Antibody Fv variants against SUMO1

Target, vertebrate small ubiquitin-related modifier 1 (SUMO1): MSDTETKPSSDGGEKKDGEYIKLKVIGQDNSEIHFKVKMTTHLKKLKESYSQRQGVPVNSLRFLFEGQRITDNLTPKELGMEDEDVIEVYQEQTGGCRND

Starting Fv: VH: QVQLVESGGGVVRPGRSLRLSCAASGFTLRDYAMNWVRQAPGKGLEWVAYIQAVGFIKYYRDSVKGRFTISRDDSKNTLYLQMNSLRTEDTAVYYCARGMQLGLLPYNRRTPLDVWGLGTTVTVSS VL: DIVMTQSPLSLSVTPGEPASISCRSSQSLLRANGKTYLDWYLQKPGHSPQLLIYLVSNRFSGVPDRFSGSGSGTEYTLKISRVEAEDVGVYYCMQYRTMPRTFGQGTKLEIK

Structure prediction before any mutation:
């Protein structure tokens, strides 16, 4: 019987590239939405899903991890993310910006 | 010349409040995350609170959550610590400390403390 | 909370001789980004703390090269190759891998 055969009865500190981590996405109103993403998956879909839930265009928001802007092609692995890490969401800069 | 100067310390009875100020000069406070660190008489250093530079995230040590509020007024280049419901164990010298910038954006919360203020003394006793 | 334990808690050193201060963390200070979040601070008598070493081994601006930091995982060391009178004070390690930031209890360095 070779199922589950491999479940380490560990305290759950182990992460593999293909495993999911939970990321906490926090808006400026301190609301919090959680996403599960693979360490190797581009974060584009997370950004789009968050924007869709907020009812705003994705390009009206900027997503930051510890001061770094999250562009569409970045992965949690490239950003050095771990389970339970926080993504902060801000409105794109308004005023002097001419991106029509 | 980069400098931090705390004020607002004093002697108060338990249950009272104090507001500490930390005036920054020689740099733009808005660009830096800020911390409060305290030191009880004859004791070591104890981190108290953190406030993010441009964002909205704050952290507190458990023993002060709900009683202390860290805030900043970047237009006055000043950091604050509102301390309510003071207890004798809050007796300490309070330092403000600047988070060192390690990248281009000032949102990083895992920073060394590169500039420390002179400290202001809070004594809570009956 | 990550507990930081320093040893020794005090030491007396003859001027010109080396000193070594250890700091142990209750868990690894390494993150997935490859950085290890451990600093060293010095508080000279009657003064505020000052940063000496950040991210284990980087000397802060103006810190003499007789100070060096090393370590990984849960064990870290601050070394002073030749102690001078101005090095007197209390040395603290601090972790900032996770909130709350936590300090070691301090190591008092004195001159014999």
């Amino acid at each position: 019987m070779s199922d589950t055969e491999t479940k380490p009865s560990s305290d759950g500190g182990e992460k593999k590239d293909g495993e999911y981590i939970k990321l906490k996405v926090i808006g400026q109103d301190n609301s919090e939405i959680h996403f599960k993403v693979k360490m190797t998956t581009h974060l584009k879909k997370l950004k789009e899903s968050y924007s869709q839930r907020q009812g705003v265009p994705v390009n009206s928001l900027r997503f930051l991890f510890e001061g770094q802007r999250i562009t569409d092609n970045l992965t949690p692995k490239e950003l050095g993310m771990e389970d339970e890490d926080v993504i902060e969401v801000y409105q794109e800069q308004t005023g002097g910006c001419r991106n029509d | 010349q980069v400098q931090l100067v705390e004020s607002g310390g004093g002697v108060v009875r338990p249950g009272r409040s104090l507001r500490l100020s930390c005036a920054a000069s020689g740099f733009t406070l808005r660009d830096y995350a800020m911390n409060w660190v305290r030191q009880a008489p004859g004791k070591g250093l104890e981190w108290v609170a953190y406030i993010q530079a441009v964002g909205f995230i704050k952290y507190y040590r458990d023993s002060v959550k709900g009683r202390f509020t860290i805030s900043r007024d970047d237009s006055k280049n000043t950091l604050y610590l509102q301390m309510n419901s003071l207890r004798t164990e809050d007796t300490a010298v309070y330092y403000c400390a600047r988070g060192m910038q390690l990248g281009l954006l000032p949102y990083n919360r895992r920073t060394p403390l590169d500039v420390w203020g002179l400290g202001t003394t809070v004594t809570v006793s009956s | 909370d990550i507990v930081m334990t320093q040893s020794p808690l005090s030491l007396s050193v003859t001027p010109g001789e080396p000193a070594s201060i250890s700091c142990r963390s209750s868990q690894s200070l390494l993150r997935a980004n490859g950085k290890t979040y451990l600093d060293w601070y010095l508080q000279k008598p009657g003064h505020s703390p000052q940063l000496l070493i950040y991210l284990v081994s980087n000397r802060f601006s103006g810190v003499p090269d007789r100070f060096s930091g090393s370590g990984s995982g849960t064990e870290y060391t601050l070394k002073i190759s030749r102690v001078e009178a101005e090095d007197v004070g209390v040395y603290y390690c601090m972790q900032y891998r996770t909130m709350p930031r936590t300090f070691g209890q301090g190591t008092k360095l004195e001159i014999k």

Antibody residues are marked HC (heavy chain) or LC (light chain) and numbered sequentially along each chain. All structures and binding outcomes here were computed predictions, and nothing was measured at the bench.

The site spanned target strands carrying Ile26, Leu64, Glu88 and Tyr90, and loops carrying Glu66, Gly67, Glu82 and Asp85. In the starting design, HC Phe56 of CDR-H2 lay across target Ile26, Gly27, Gln28 and Tyr90, while HC Gln52 and Ile57 met target Glu88. CDR-H3 covered the loop around target Gly67, and LC Arg31 and Arg97 faced the acidic patch at target Glu82.

Round 1 made HC L105N and HC N108V, and predicted affinity was higher than for the start. Within CDR-H3, HC Leu105 had rested on target Gly67, whereas the asparagine hydrogen-bonded to the backbone of target Glu66. HC position 108 only grazed that glutamate before and after, and HC Tyr107 gained packing against it. An amide suits exposed loop backbone, but neither change was tested alone. The pair became the current lead.

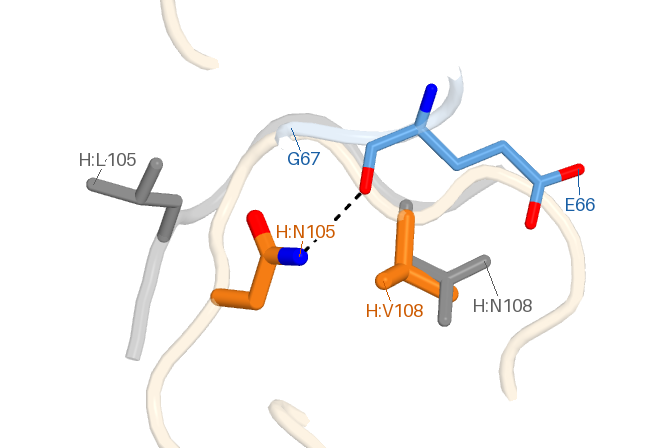
HC L105N and N108V near target Glu66 and Gly67, the old binder overlaid on the new pose, with old side chains gray, new ones orange and target residues blue. Throughout, dashed lines are the polar contacts of just the one model drawn; the text follows the consensus of the predictions, so the two can differ.

Round 2 tried HC R109L, which ranked about level with the current lead. This CDR-H3 arginine had formed a salt bridge with target Glu66, and the leucine merely brushed target Glu88. HC Tyr107 lost its packing on target Glu66 but hydrogen-bonded to target Arg62, and HC Asn105 settled against target Gly67. The salt bridge seemed dispensable, or offset by these shifts. The change was not kept.

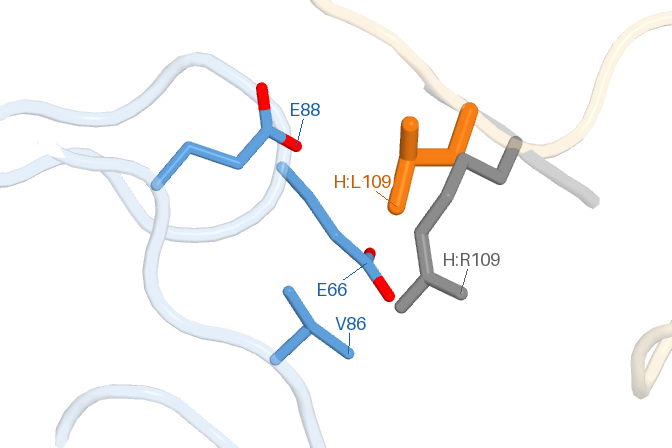
HC R109L with target Glu66, Val86 and Glu88.

Round 3 combined HC F56S with HC V108G and came out far behind in the prediction. HC Phe56 had covered target Ile26, Gly27, Gln28, Glu88 and Tyr90, while HC Val108 hardly reached target Glu66. The variant could not be placed reliably on the target. Loss of the broad aromatic surface was the likelier cause, although glycine may also have loosened CDR-H3. Both were dropped.

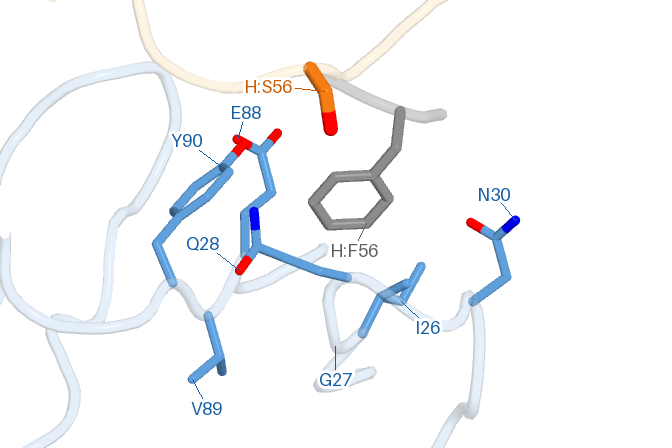
HC F56S among target residues including Ile26, Gly27, Gln28 and Tyr90.

Round 4 paired HC I57L with HC R109L, and the variant ranked better. In CDR-H2, HC Ile57 had touched target Ile26 and Glu88; leucine, which branches farther from the backbone, lay against target Val86 and Glu88. HC Leu109 again gave up the salt bridge to target Glu66, keeping only a faint contact. Since HC R109L alone had been neutral, the gain probably came from a better fit of HC Leu57 on the strand, by itself or in combination. Both were carried forward.

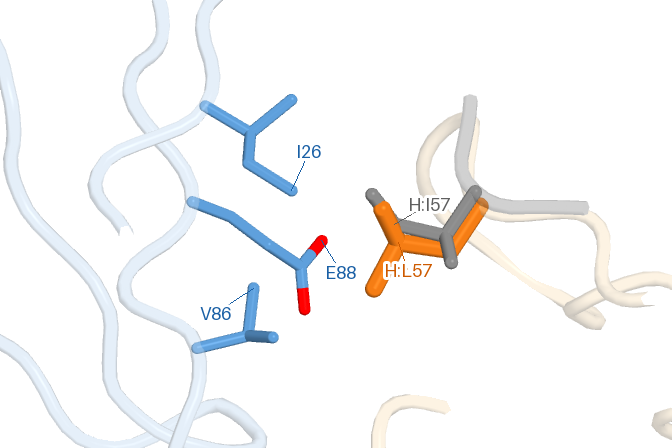
HC I57L beside target Ile26, Val86 and Glu88.

In round 5, HC Q52N gave higher predicted affinity and joined the current lead. The amide, now a methylene shorter, kept its hydrogen bond to target Glu88. HC Val54 came to rest on target Tyr90, and the HC Leu109 backbone bonded to target Glu66, while HC Asn105 and Tyr107 lost their contacts with that glutamate. The shorter side chain may have let CDR-H2 sit closer to the strand.

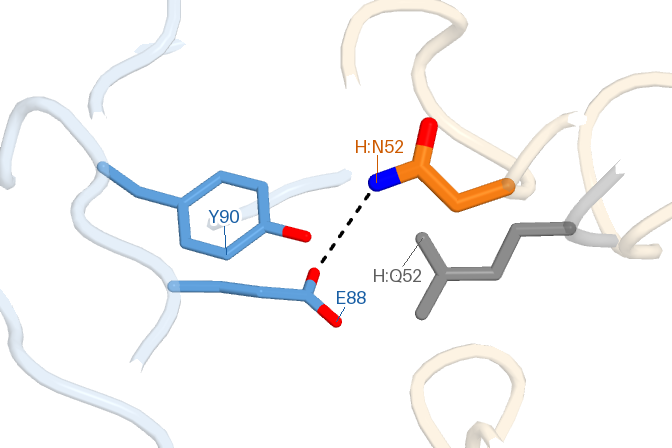
HC Q52N with target Glu88 and Tyr90.

Round 6 introduced HC F56Q and LC R31N, which together ranked far worse and were discarded. The changes removed the ring spanning target Ile26 and Tyr90, along with the CDR-L1 charge that paired with target Glu82 and Asp85. No dependable binding pose emerged. Neutral amides would be poor substitutes in either role, but the damage could not be divided between them.

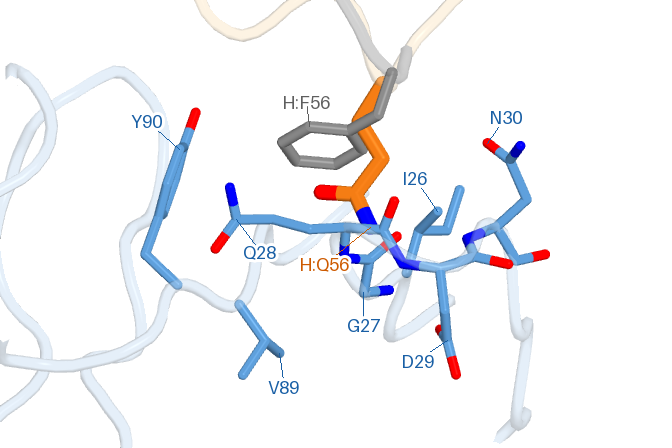
HC F56Q, with the variant overlaid on the earlier pose, near target Ile26, Gly27, Gln28 and Tyr90.

Round 7 tested LC R31Y with LC R97G, and predicted affinity was much lower. LC Tyr31 still leaned on target Glu82 and hydrogen-bonded to target Asp85, but the arginine's salt bridges to both were gone. In CDR-L3, LC Arg97 had also paired with target Glu82, and glycine made no lasting contact. The acidic patch appeared to need positive charge, though neither arginine's share was isolated. The current lead stood.

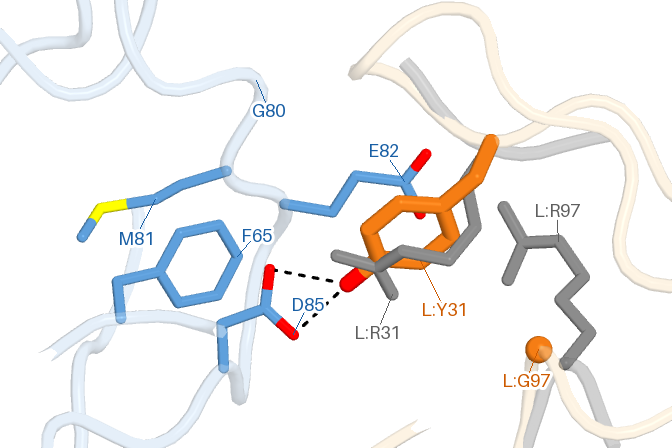
LC R31Y and R97G around target Gly80, Glu82 and Asp85.

Round 8, HC V54T, came out behind in the prediction and was set aside. Threonine preserved the valine's packing on target Tyr90 and added a hydrogen bond to it, but the HC Leu109 backbone lost its bond to target Glu66. The new bond may not have repaid that loss and the cost of stripping water from a hydroxyl.

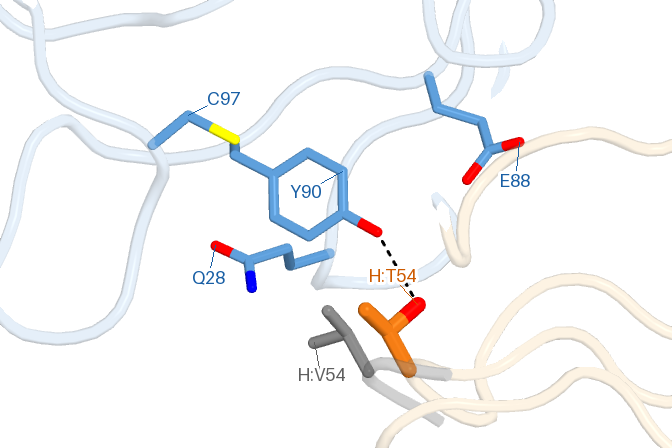
HC V54T near target Gln28, Glu88 and Tyr90.

With HC N52R in round 9, the design ranked worse. A salt bridge to target Glu88 replaced the asparagine's hydrogen bond, yet HC Val54 and Tyr107 both came off target Tyr90. At target Glu66, HC Asn105 and Tyr107 regained their contacts and HC Leu109 lost its backbone bond. This largely reversed the shifts of round 5, suggesting that a short side chain mattered more here than complementary charge. Asparagine stayed.

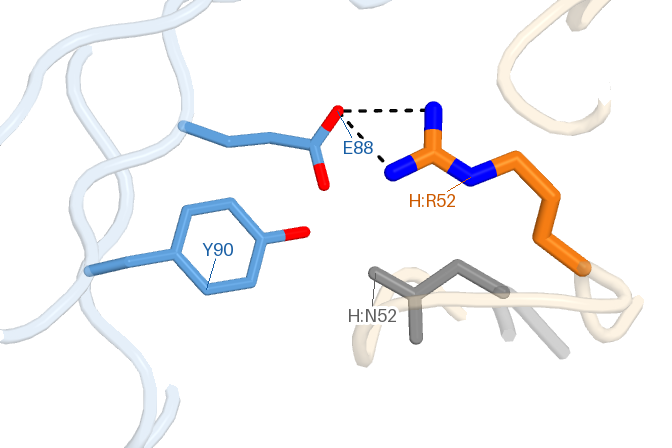
HC N52R beside target Glu88 and Tyr90.

Round 10 made HC N105I, leaving predicted affinity essentially unchanged. By then HC Asn105 both lay against target Gly67 and hydrogen-bonded to its backbone; isoleucine kept only the packing. That bond apparently offered little net advantage over a nonpolar contact, which also cautioned against crediting round 1 to the amide alone. The current lead was retained.

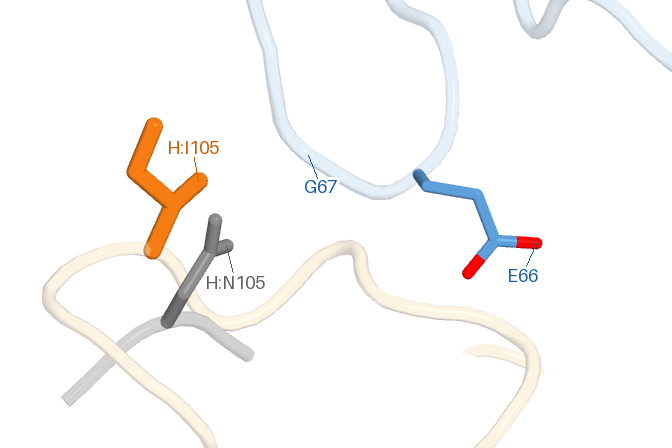
HC N105I with target Glu66 and Gly67.

In round 11, HC V54G came out ahead in the prediction and became the current lead. Removing the valine side chain surrendered most of its contact with target Tyr90, but HC Asn52 now hydrogen-bonded to that tyrosine as well as to target Glu88. Glycine's small size or backbone freedom probably allowed its neighbor a better approach.

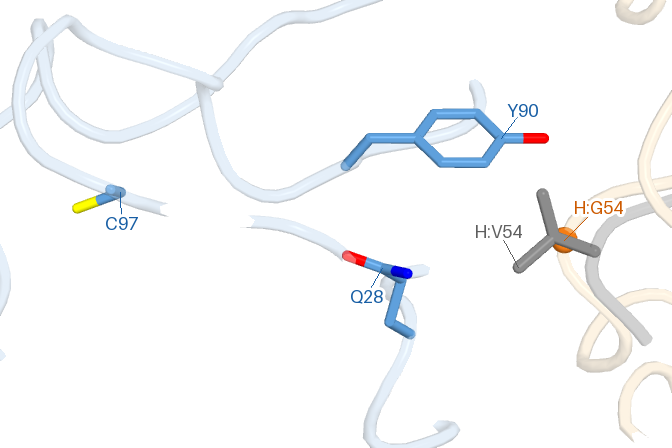
HC V54G near target Gln28, Tyr90 and Cys97.

Round 12 brought HC G54I and HC V108H together, and they ranked far worse. Isoleucine restored packing on target Tyr90. Histidine hydrogen-bonded to the backbone of target Glu66, a residue the valine had been resting against, but the backbones of HC Leu109 and Arg110 both lost their bonds to it. Added bulk in either loop may have unseated CDR-H3. Neither change was kept.

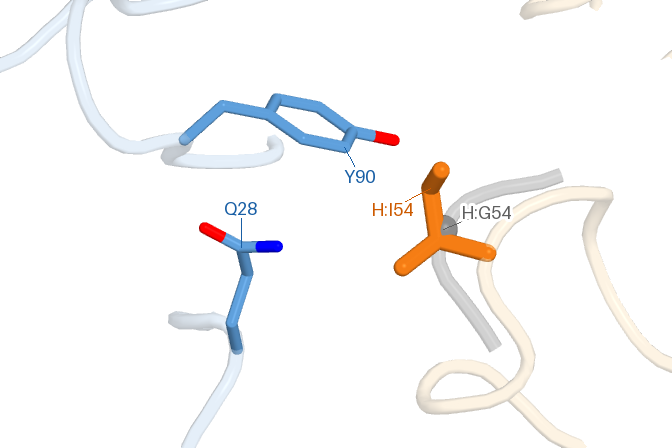
HC G54I with target Gln28 and Tyr90.

For HC F56N with HC Y107Q in round 13, predicted affinity was far lower. HC Asn56 touched target Ile26 and bonded to the backbone of target Gly27, but lacked the ring's reach to target Gln28, Glu88 and Tyr90. HC Gln107 still lay on target Leu64 and Tyr90 and added Glu88, yet lost the tyrosine's main-chain bond with target Gly67. HC Leu57 also left target Glu88, and the HC Leu109 and Arg110 backbones released target Glu66. One or both rings seemed to brace the wider interface, and both were retained.

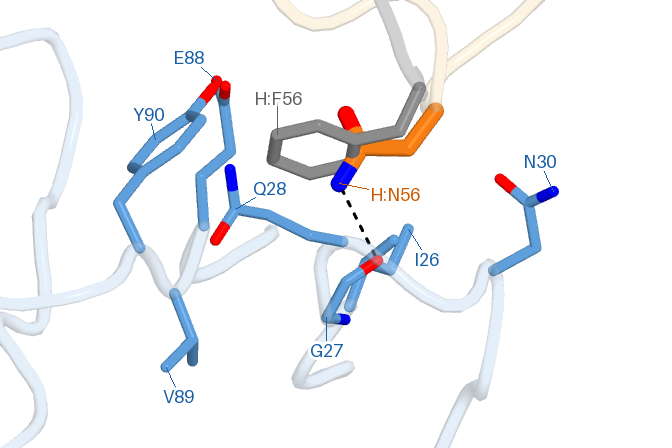
HC F56N among target residues including Ile26, Gly27, Glu88 and Tyr90.

Round 14 tried LC V56A, which ranked about the same and was not adopted. Neither valine nor alanine at this CDR-L2 position made a persistent contact with the target, consistent with a position outside the interface.

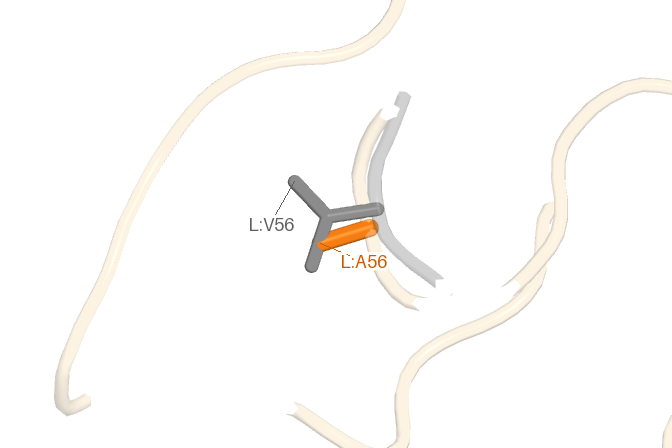
LC V56A, with no target residue near enough to draw.

Round 15 combined HC N52Q and LC R31N, and the variant fell far behind in the prediction. The Fv adopted a different pose. HC Gln52 bonded to the backbone of target Lys77 in place of the asparagine's partners, target Glu88 and Tyr90. LC Asn31 only skimmed target Glu66 and Asp85, without the arginine's salt bridges. Glutamine had been compatible with the site in the starting design, so the lost charge was the stronger suspect for the move. Both changes were dropped.

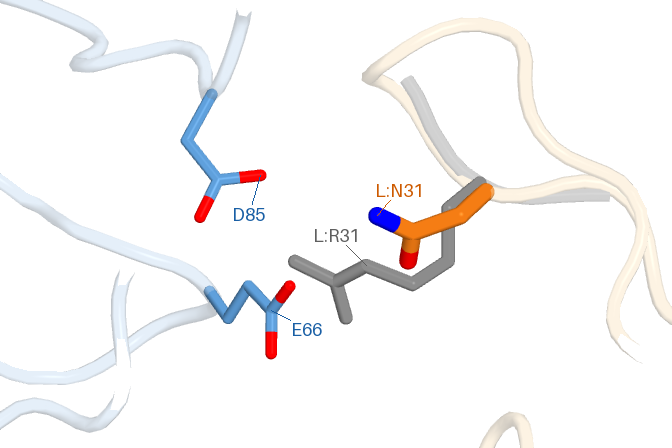
LC R31N, with the old binder overlaid on the new pose, near target Glu66 and Asp85.

Round 16 made HC N52R and HC L102P, with much lower predicted affinity. HC Arg52 packed and formed a salt bridge with target Glu88 and kept a hydrogen bond to target Tyr90. HC position 102 had no stable target contact as leucine or proline, but HC Asn105 and Tyr107 lost their bonds to the backbone of target Gly67, and HC Tyr107 shifted its packing from target Leu64 to Gly67. Proline may have distorted CDR-H3, adding to the arginine penalty seen in round 9. Neither was carried forward.

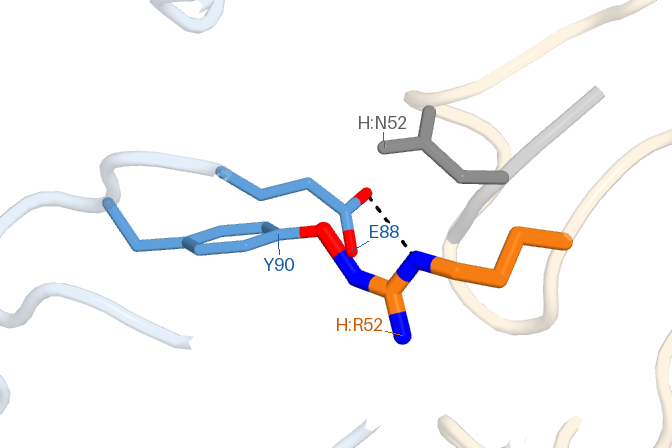
HC N52R shown with target Glu88 and Tyr90.

The best design overall was the lead from round 11. It carried HC Q52N, V54G, I57L, L105N, N108V and R109L, ranked far better than the start, and had a confidently predicted interface.

Final Fv: VH: QVQLVESGGGVVRPGRSLRLSCAASGFTLRDYAMNWVRQAPGKGLEWVAYINAGGFLKYYRDSVKGRFTISRDDSKNTLYLQMNSLRTEDTAVYYCARGMQLGLNPYVLRTPLDVWGLGTTVTVSS VL: DIVMTQSPLSLSVTPGEPASISCRSSQSLLRANGKTYLDWYLQKPGHSPQLLIYLVSNRFSGVPDRFSGSGSGTEYTLKISRVEAEDVGVYYCMQYRTMPRTFGQGTKLEIK

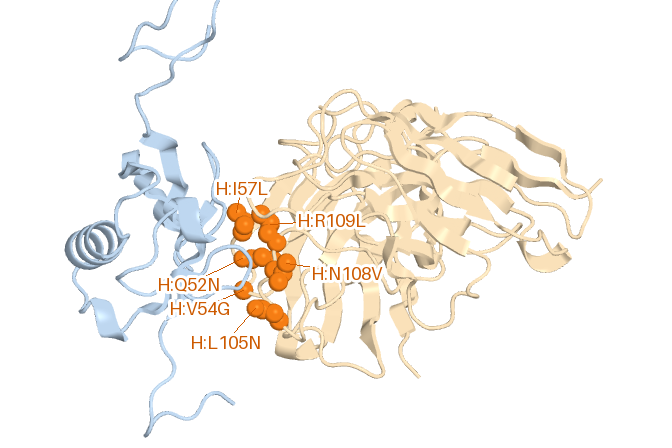
The whole final complex, with the target pale blue, the binder pale orange and side chains that differ from the start as orange spheres.

On the SUMO1 strands, the predictions favored an aromatic HC Phe56 spanning target Ile26 and Tyr90, HC Leu57 against target Val86 and Glu88, and a short amide at HC 52 bonding to target Glu88 and Tyr90, with glycine at HC 54 leaving room. At the target's Glu66 and Gly67 loop, they favored backbone hydrogen bonds from CDR-H3, with HC Tyr107 lying on target Leu64 and Tyr90, and HC Arg110 pairing with target Glu66 and Asp85. At the acidic patch of target Glu82 and Asp85, they favored the positive charges of LC Arg31 and Arg97, supported by the LC Ala32 backbone. HC 105, HC 109 and LC 56 tolerated the substitutions tried.

The predictions argued against long side chains at HC 52 and β-branched ones at HC 54. On the evidence of paired changes only, they also disfavored replacing the aromatic rings, neutralizing the LC arginines or placing proline at HC 102. An added hydrogen bond or salt bridge was no guarantee of higher predicted affinity when contacts elsewhere were lost with it.